A phenylalanine lay at the heart of this site, exposed on a helix with aromatic neighbours close by. It belonged to the target, the ATPase subunit-like protein of the ATP-dependent protease HslVU (ClpYQ) from Marinobacter lipolyticus, and a two-helix, 63-residue minibinder lay across it.

Target, possibly a single domain: MNNDLFEKATRLNETLFEQFSKAAEMQMDAFRRYADVTMEQAQKVSEVRDLEGLKAVTGDQAETLKSLSEQFSNDWKAWQDYFNETREQVRKVFEKAPEPDATPAKTTPKAAK

Starting binder: SKPAEVAAIYENVATVTREAVEALERIKERGLTEDDLDEVEEILESTRSFIRSAIEKLAKLLQ

Backbone model:
């Protein structure tokens, strides 16, 4: 009954933190790739002597930056919708739950490292 | 010079994205909590906004 609903909300909240961590890891991987590509491009640009050469060298990189920006926005939006919906479901359960008769094993786990 | 300015924009993007990764790694290593959710969202959003601004700067420099 209320304990069952509270337990389901707790597991959902733990799943939410796991999904958030995975989404953040995916963004970190994209940022690492982005940093590598942009540093490499900076080295190539330093060898250019005129505006036409500069435009030629940066054209592919500008398209890459635009593509990554669009990918970030699309992935983030989908994840943000899922995260907000799930967090709202958890919040509603905790608002309606009576005081727990048993303390959950630590209300929020402290990560050791 | 325009090549130097373009190179600086790329280097700034590389620096900002690397700093964002390091900040996220520190949060992940200490354990994600509800207090951290807003901070992670802010880091991600500010990094994407910075990249968008860098693309706009490049377009203006190369007009």
């Amino acid at each position: 009954m209320n304990n069952d609903l509270f337990e389901k909300a707790t597991r959902l909240n733990e799943t939410l933190f796991e999904q958030f961590s995975k989404a953040a890891e995916m963004q970190m991987d994209a940022f690492r790739r982005y940093a590598d590509v942009t540093m490499e491009q900076a080295q190539k640009v330093s060898e250019v002597r005129d505006l036409e050469g500069l435009k030629a060298v940066t054209g592919d990189q500008a398209e890459t930056l635009k593509s990554l920006s669009e990918q970030f926005s699309n992935d983030w939006k989908a994840w943000q919708d899922y995260f907000n919906e799930t967090r709202e479901q958890v919040r509603k359960v905790f608002e309606k739950a009576p005081e727990p008769d048993a303390t959950p094993a630590k209300t929020t786990p402290k990560a050791a490292k | 010079s325009k090549p130097a300015e373009v190179a600086a924009i790329y280097e700034n993007v590389a620096t900002v994205t690397r700093e964002a990764v390091e900040a996220l790694e520190r949060i992940k290593e200490r354990g994600l909590t509800e207090d951290d959710l807003d901070e992670v969202e802010e880091i991600l959003e500010s990094t994407r906004s910075f990249i968008r601004s860098a693309i706009e700067k490049l377009a203006k420099l190369l007009q």

All structures and binding effects here were computed, not measured. Every mutation was in the binder, and the starting design served as the first running best.

## Trial 1: E11K and R48N

Binder Glu11, on helix 1, touched target Met39, while Arg48, on helix 2, leaned on target Trp76. The double mutant was predicted to bind more avidly and became the running best. Lys11 met target Ala42, and Asn48 hydrogen-bonded to target Ser69 and Ser73 beside Phe72. The shorter amide may have fitted better, though either mutation could have been responsible.

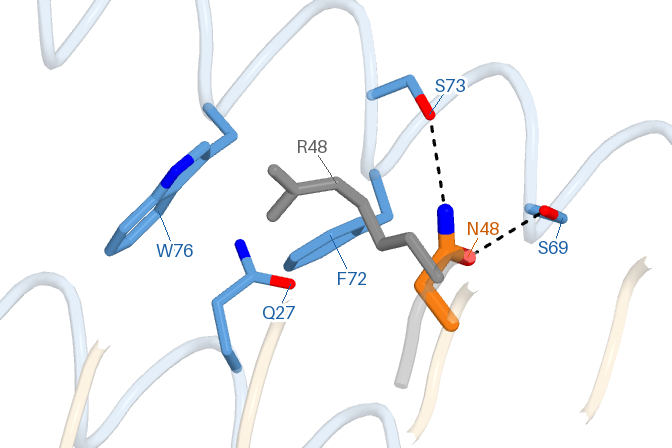
R48N near target Ser69, Phe72, Ser73 and Trp76, with the old side chain gray, the new one orange and target residues blue. Throughout, dashed lines are the polar contacts of just the one model drawn; a bond that most other predictions lack is treated as absent in the text.

## Trial 2: R52A

On helix 2, Arg52 hydrogen-bonded to target Ser69. The modelled complex with R52A was far tighter, and the mutation was kept. Ala52 rested on target Phe72, and binder Tyr10 gained a hydrogen bond to target Gln61. Removing bulk probably let the helices settle differently.

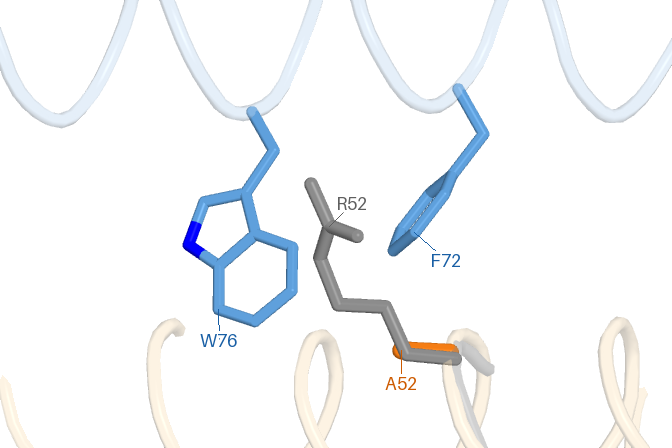
R52A beside target Phe72 and Trp76, with the old binder laid onto the new pose.

## Trial 3: E41P

Binder Glu41 lay against target Phe83 and paired with target Arg87. In the prediction, E41P looked like a big step backward. Pro41 touched target Phe20 and Trp76 instead, and probably strained helix 2, since proline cannot donate a backbone hydrogen bond.

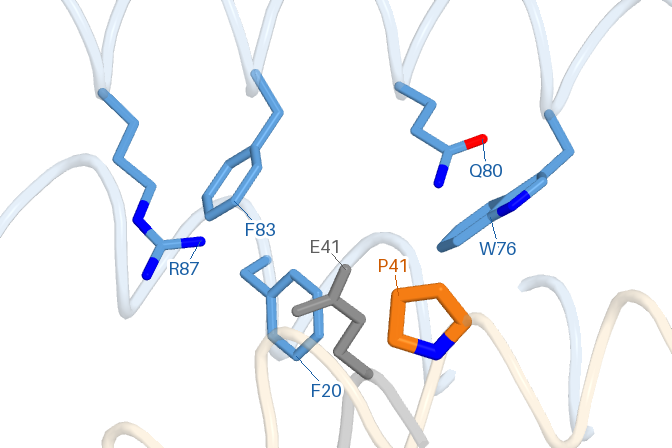
E41P among target Phe20, Trp76, Phe83 and Arg87.

## Trial 4: A7L and K28E

On helix 1, Ala7 touched target Val45 and Lys28 formed a salt bridge with target Glu25. Computed affinity dropped sharply. Leu7 met target Ala42, and Glu28 faced a like charge. Repulsion seemed likely, although the larger leucine may also have hurt.

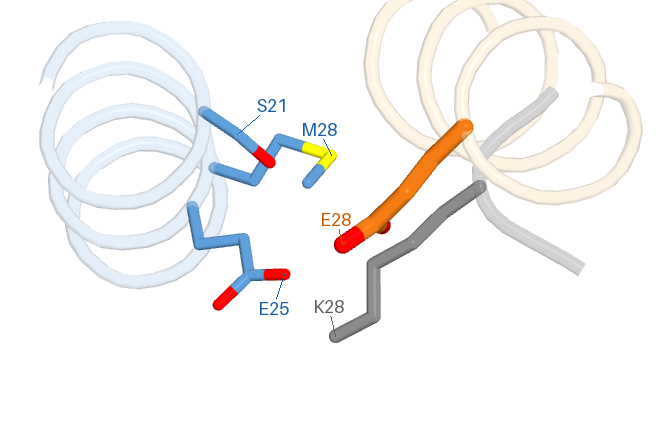
K28E near target Glu25 and Met28.

## Trial 5: D35E and E41N

Binder Asp35 had no steady partner, while Glu41 still engaged target Phe83 and Arg87. The pair was predicted to strengthen binding and was carried forward. Glu35 stayed unengaged, but Asn41 kept Phe83 and hydrogen-bonded to target Trp79, while binder Asp38 took over Arg87. That exchange plausibly helped, though neither mutation was tried alone.

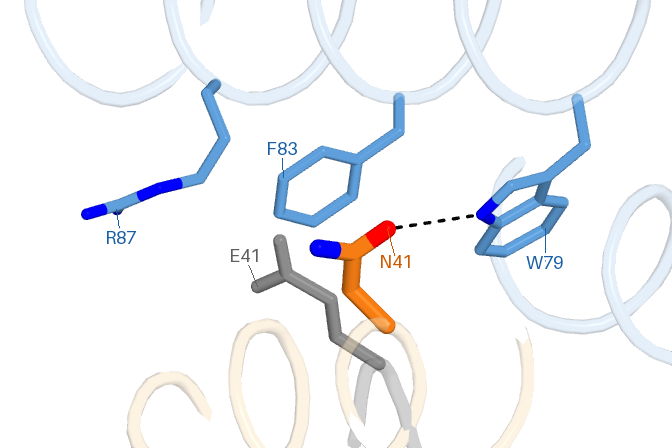
E41N with target Trp79, Phe83 and Arg87.

## Trial 6: L37I

Leu37, early in helix 2, nestled against target Phe17 and Phe20. The variant's expected grip was about the same, so leucine stayed. Ile37 traded Phe17 for target Phe83, apparently an even swap of greasy contacts.

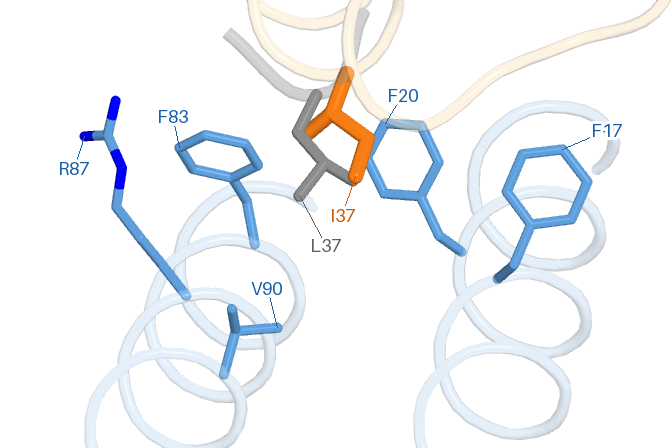
L37I among target Phe17, Phe20 and Phe83.

## Trial 7: L44I and I51V

Binder Leu44 touched target Gln27, Phe31 and Trp79, and Ile51 touched target Phe31, Tyr34 and Phe72. The mutant was expected to bind much as the running best did and was not kept. Ile44 retained all its partners and Val51 only Phe72, suggesting some tolerance for similar hydrophobic side chains.

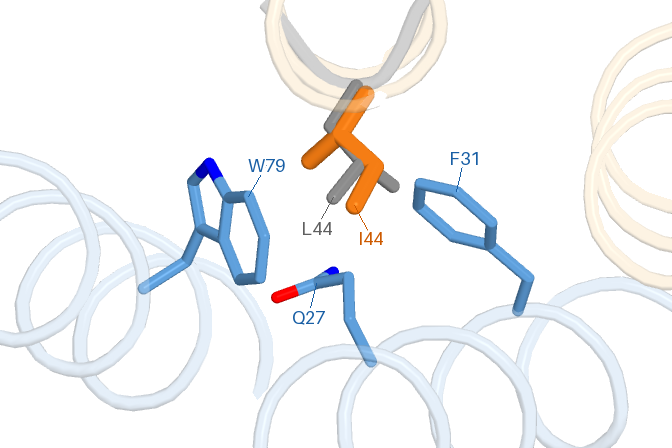
L44I against target Gln27, Phe31 and Trp79.

## Trial 8: Y10Q and I51V

Tyr10, on helix 1, covered target Thr38, Gln41 and Ala42 and hydrogen-bonded to target Gln61, while Ile51 sat among the target's aromatics. The modelled complex was much weaker. Gln10 bonded to the Ala42 backbone but lost Gln61, and Val51 only grazed the target. Since I51V had been tolerated alongside L44I, suspicion fell on the missing ring.

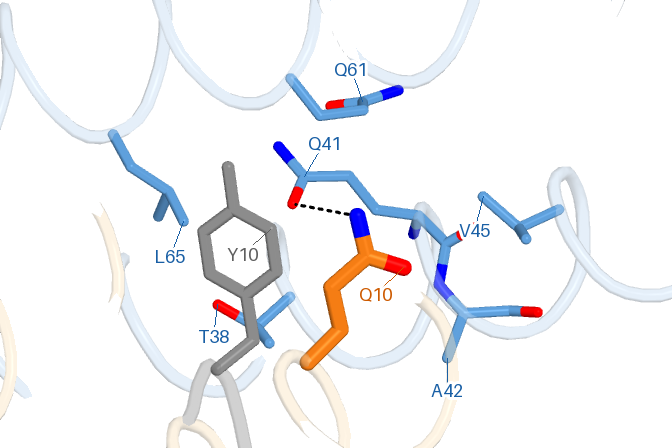
Y10Q near target Thr38, Gln41, Ala42 and Gln61.

## Trial 9: N48R

By now, binder Asn48 was tucked among target Phe31, Phe72 and Trp76. Restoring arginine looked like a major setback in the prediction. Arg48 touched only target Ser73, probably being too long for that aromatic cluster.

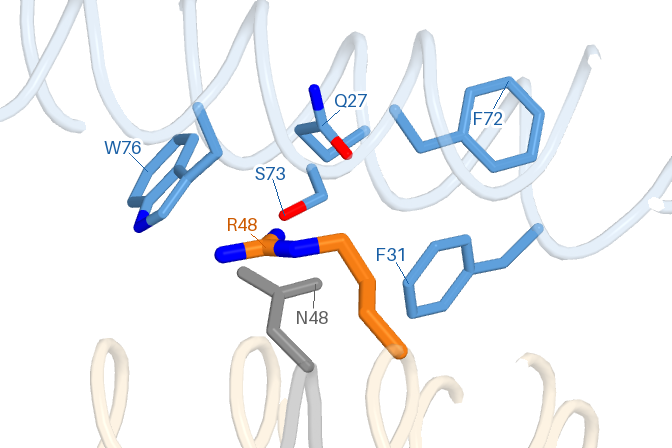
N48R with target Phe31, Phe72, Ser73 and Trp76.

## Trial 10: A52H

Binder Ala52 rested on target Phe72. With A52H, computed affinity fell. His52 met target Glu70 instead, and binder Tyr10 lost its hydrogen bond. Like the original arginine, histidine was probably too bulky.

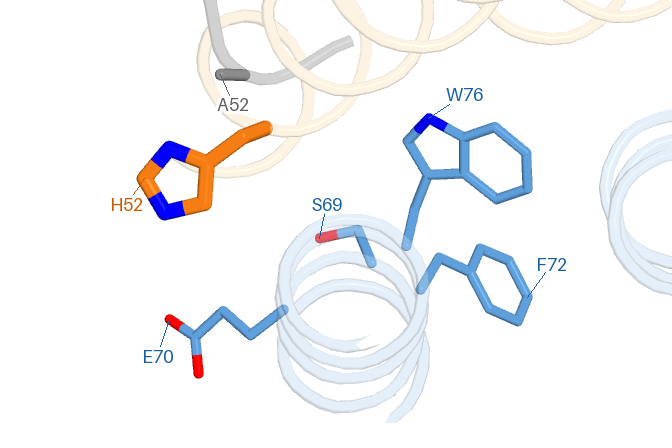
A52H near target Glu70 and Phe72.

## Trial 11: E45A

Glu45, midway along helix 2, hydrogen-bonded to target Trp76 and Gln80. E45A was predicted to weaken binding greatly. Ala45 still touched Trp76 but could make neither bond, which likely explained the loss.

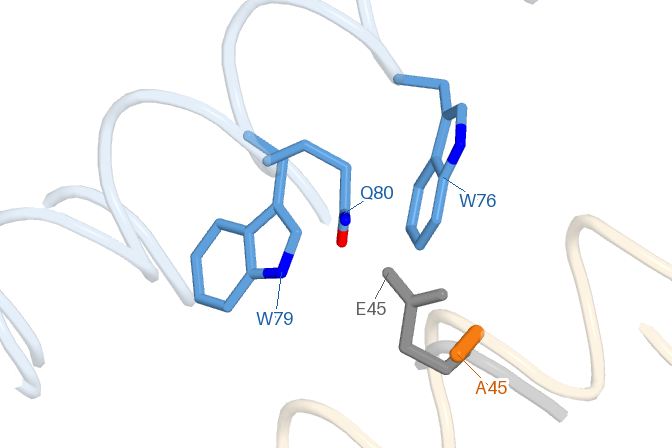
E45A beside target Trp76 and Gln80.

## Trial 12: Y10H and E25D

Binder Tyr10 spanned target Thr38 to Gln61, while binder Glu25 touched target Met28 and paired with Arg32. The variant's predicted grip was far looser. It had no reliable placement on the target, so contacts offered no explanation.

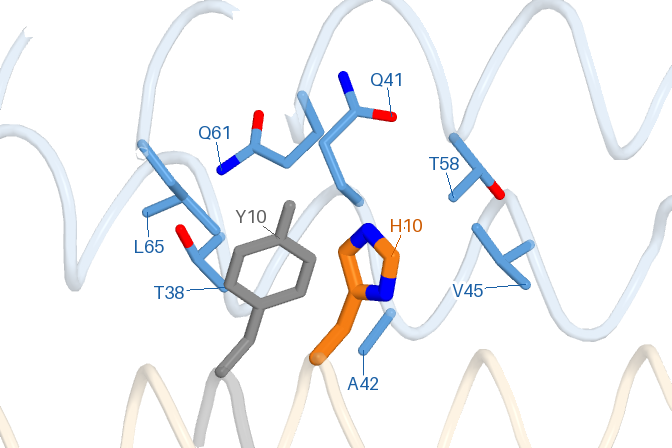
Y10H with target Thr38, Gln41, Ala42 and Gln61.

## Trial 13: D38P and L62A

On helix 2, Asp38 paired with target Arg87 and Leu62 touched target Gln61. The mutant was expected to bind less avidly. Pro38 had no lasting partner, and Ala62 merely brushed target Lys55. The lost salt bridge, the proline or the reduced packing could each have contributed.

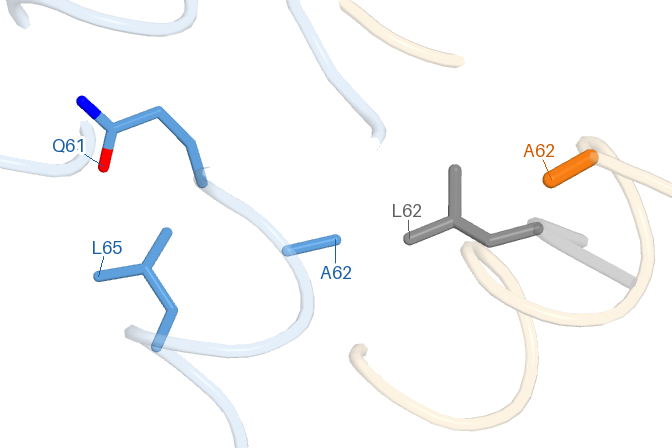
L62A near target Gln61, Ala62 and Leu65.

## Trial 14: Y10R and N48S

Binder Tyr10 bonded to target Gln61, and Asn48 sat against target Phe31, Phe72 and Trp76. The modelled complex was far less tight, and its geometry was too uncertain to interpret. Every replacement of Tyr10 had now fared badly, though always with a second mutation.

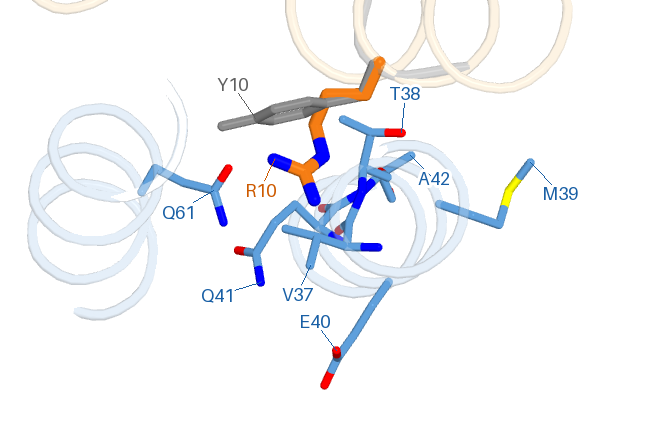
Y10R near target Thr38, Gln41, Ala42 and Gln61, with the variant laid onto the earlier pose.

## Trial 15: V40L and I55P

Binder Val40 touched target Phe20 and Trp79, and Ile55 lay on target Leu65, Ser69 and Phe72. The prediction showed a long step backward. Leu40 kept only Phe20, and Pro55 shifted to target Ala62 and Lys66. A distorted helix 2 was plausible, but the leucine could not be cleared.

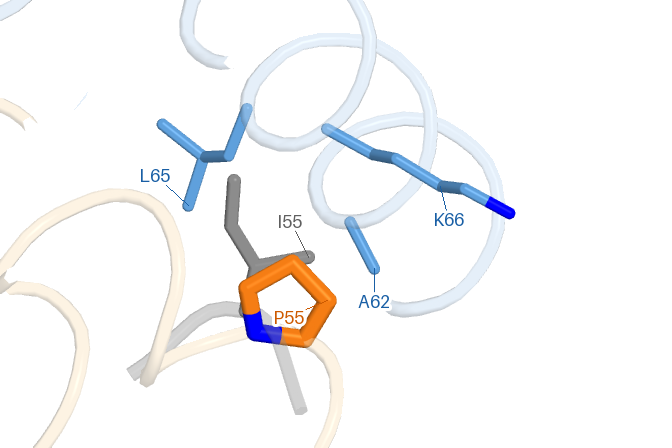
I55P near target Ala62, Leu65 and Lys66, with the old binder laid onto the new pose.

## Trial 16: A59V

Ala59, late in helix 2, just reached target Leu65. Computed affinity went down with A59V. Val59 made the same faint contact, so local packing did not explain it, though distant binder Glu45 lost its hydrogen bonds.

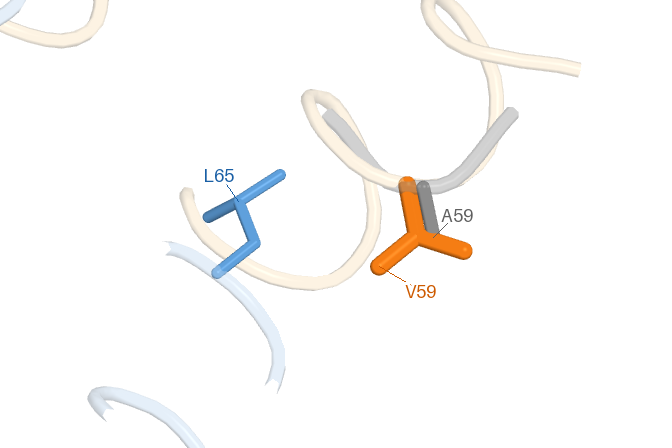
A59V beside target Leu65.

## Trial 17: E25D

Binder Glu25, on helix 1, engaged target Met28 and Arg32. On its own, E25D was predicted to weaken binding. Asp25 kept both partners but lay close to target Glu25, suggesting repulsion, and binder Glu45 again lost its hydrogen bonds.

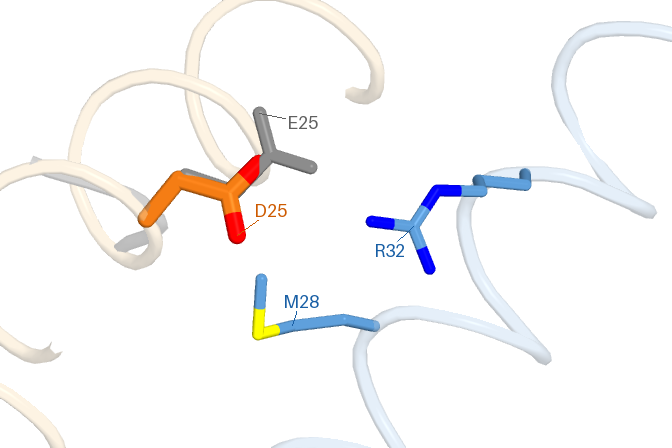
E25D with target Met28 and Arg32.

## Trial 18: E34A and I55G

Binder Glu34 lay on target Val90 and Phe94, and Ile55 on target Leu65, Ser69 and Phe72. The expected grip loosened greatly. Ala34 met target Phe17, Gly55 scarcely reached the target, and the polar links from binder Asp38 and Asn41 vanished. Lost packing and a more flexible helix may both have mattered.

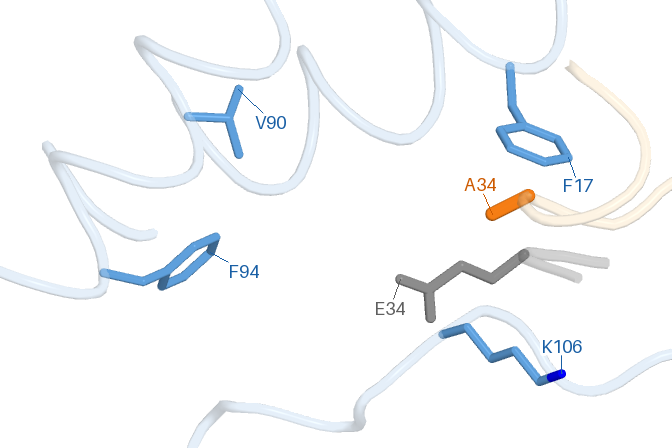
E34A near target Phe17, Val90 and Phe94.

## What the predictions favored

The best design came from trial 5 and carried E11K, D35E, E41N, R48N and R52A. It had a confidently modelled interface and was predicted to bind far better than the start.

Final binder: SKPAEVAAIYKNVATVTREAVEALERIKERGLTEEDLDEVNEILESTNSFIASAIEKLAKLLQ

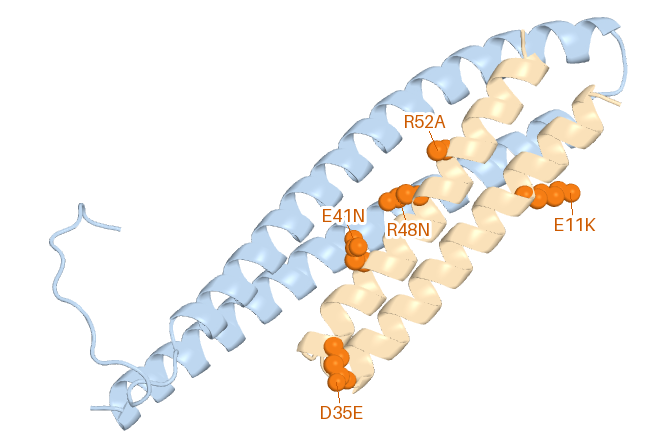
The final complex, with the target pale blue, the binder pale orange and side chains that differ from the start as orange spheres.

The predictions favored hydrophobic side chains at binder positions 37, 40, 44, 51 and 55, facing the target's aromatic stripe from Phe20 through Phe31 to Phe72. Close to those rings, they preferred compact residues, namely Asn48 and Ala52. Helix 1 appeared to need Tyr10 reaching target Gln61, although that was never tested alone.

Around this core, the favored polar links joined binder Glu45 to target Trp76 and Gln80, Asn41 to Trp79, Asp38 to Arg87, Glu25 to Arg32 and Lys28 to the target's Glu25. The models argued against arginine at 48, bulk at 52, valine at 59 and shortening the glutamates at 25 or 45. With less certainty, since most such mutations came in pairs, they also disfavored an acid at 28 and proline or glycine within helix 2.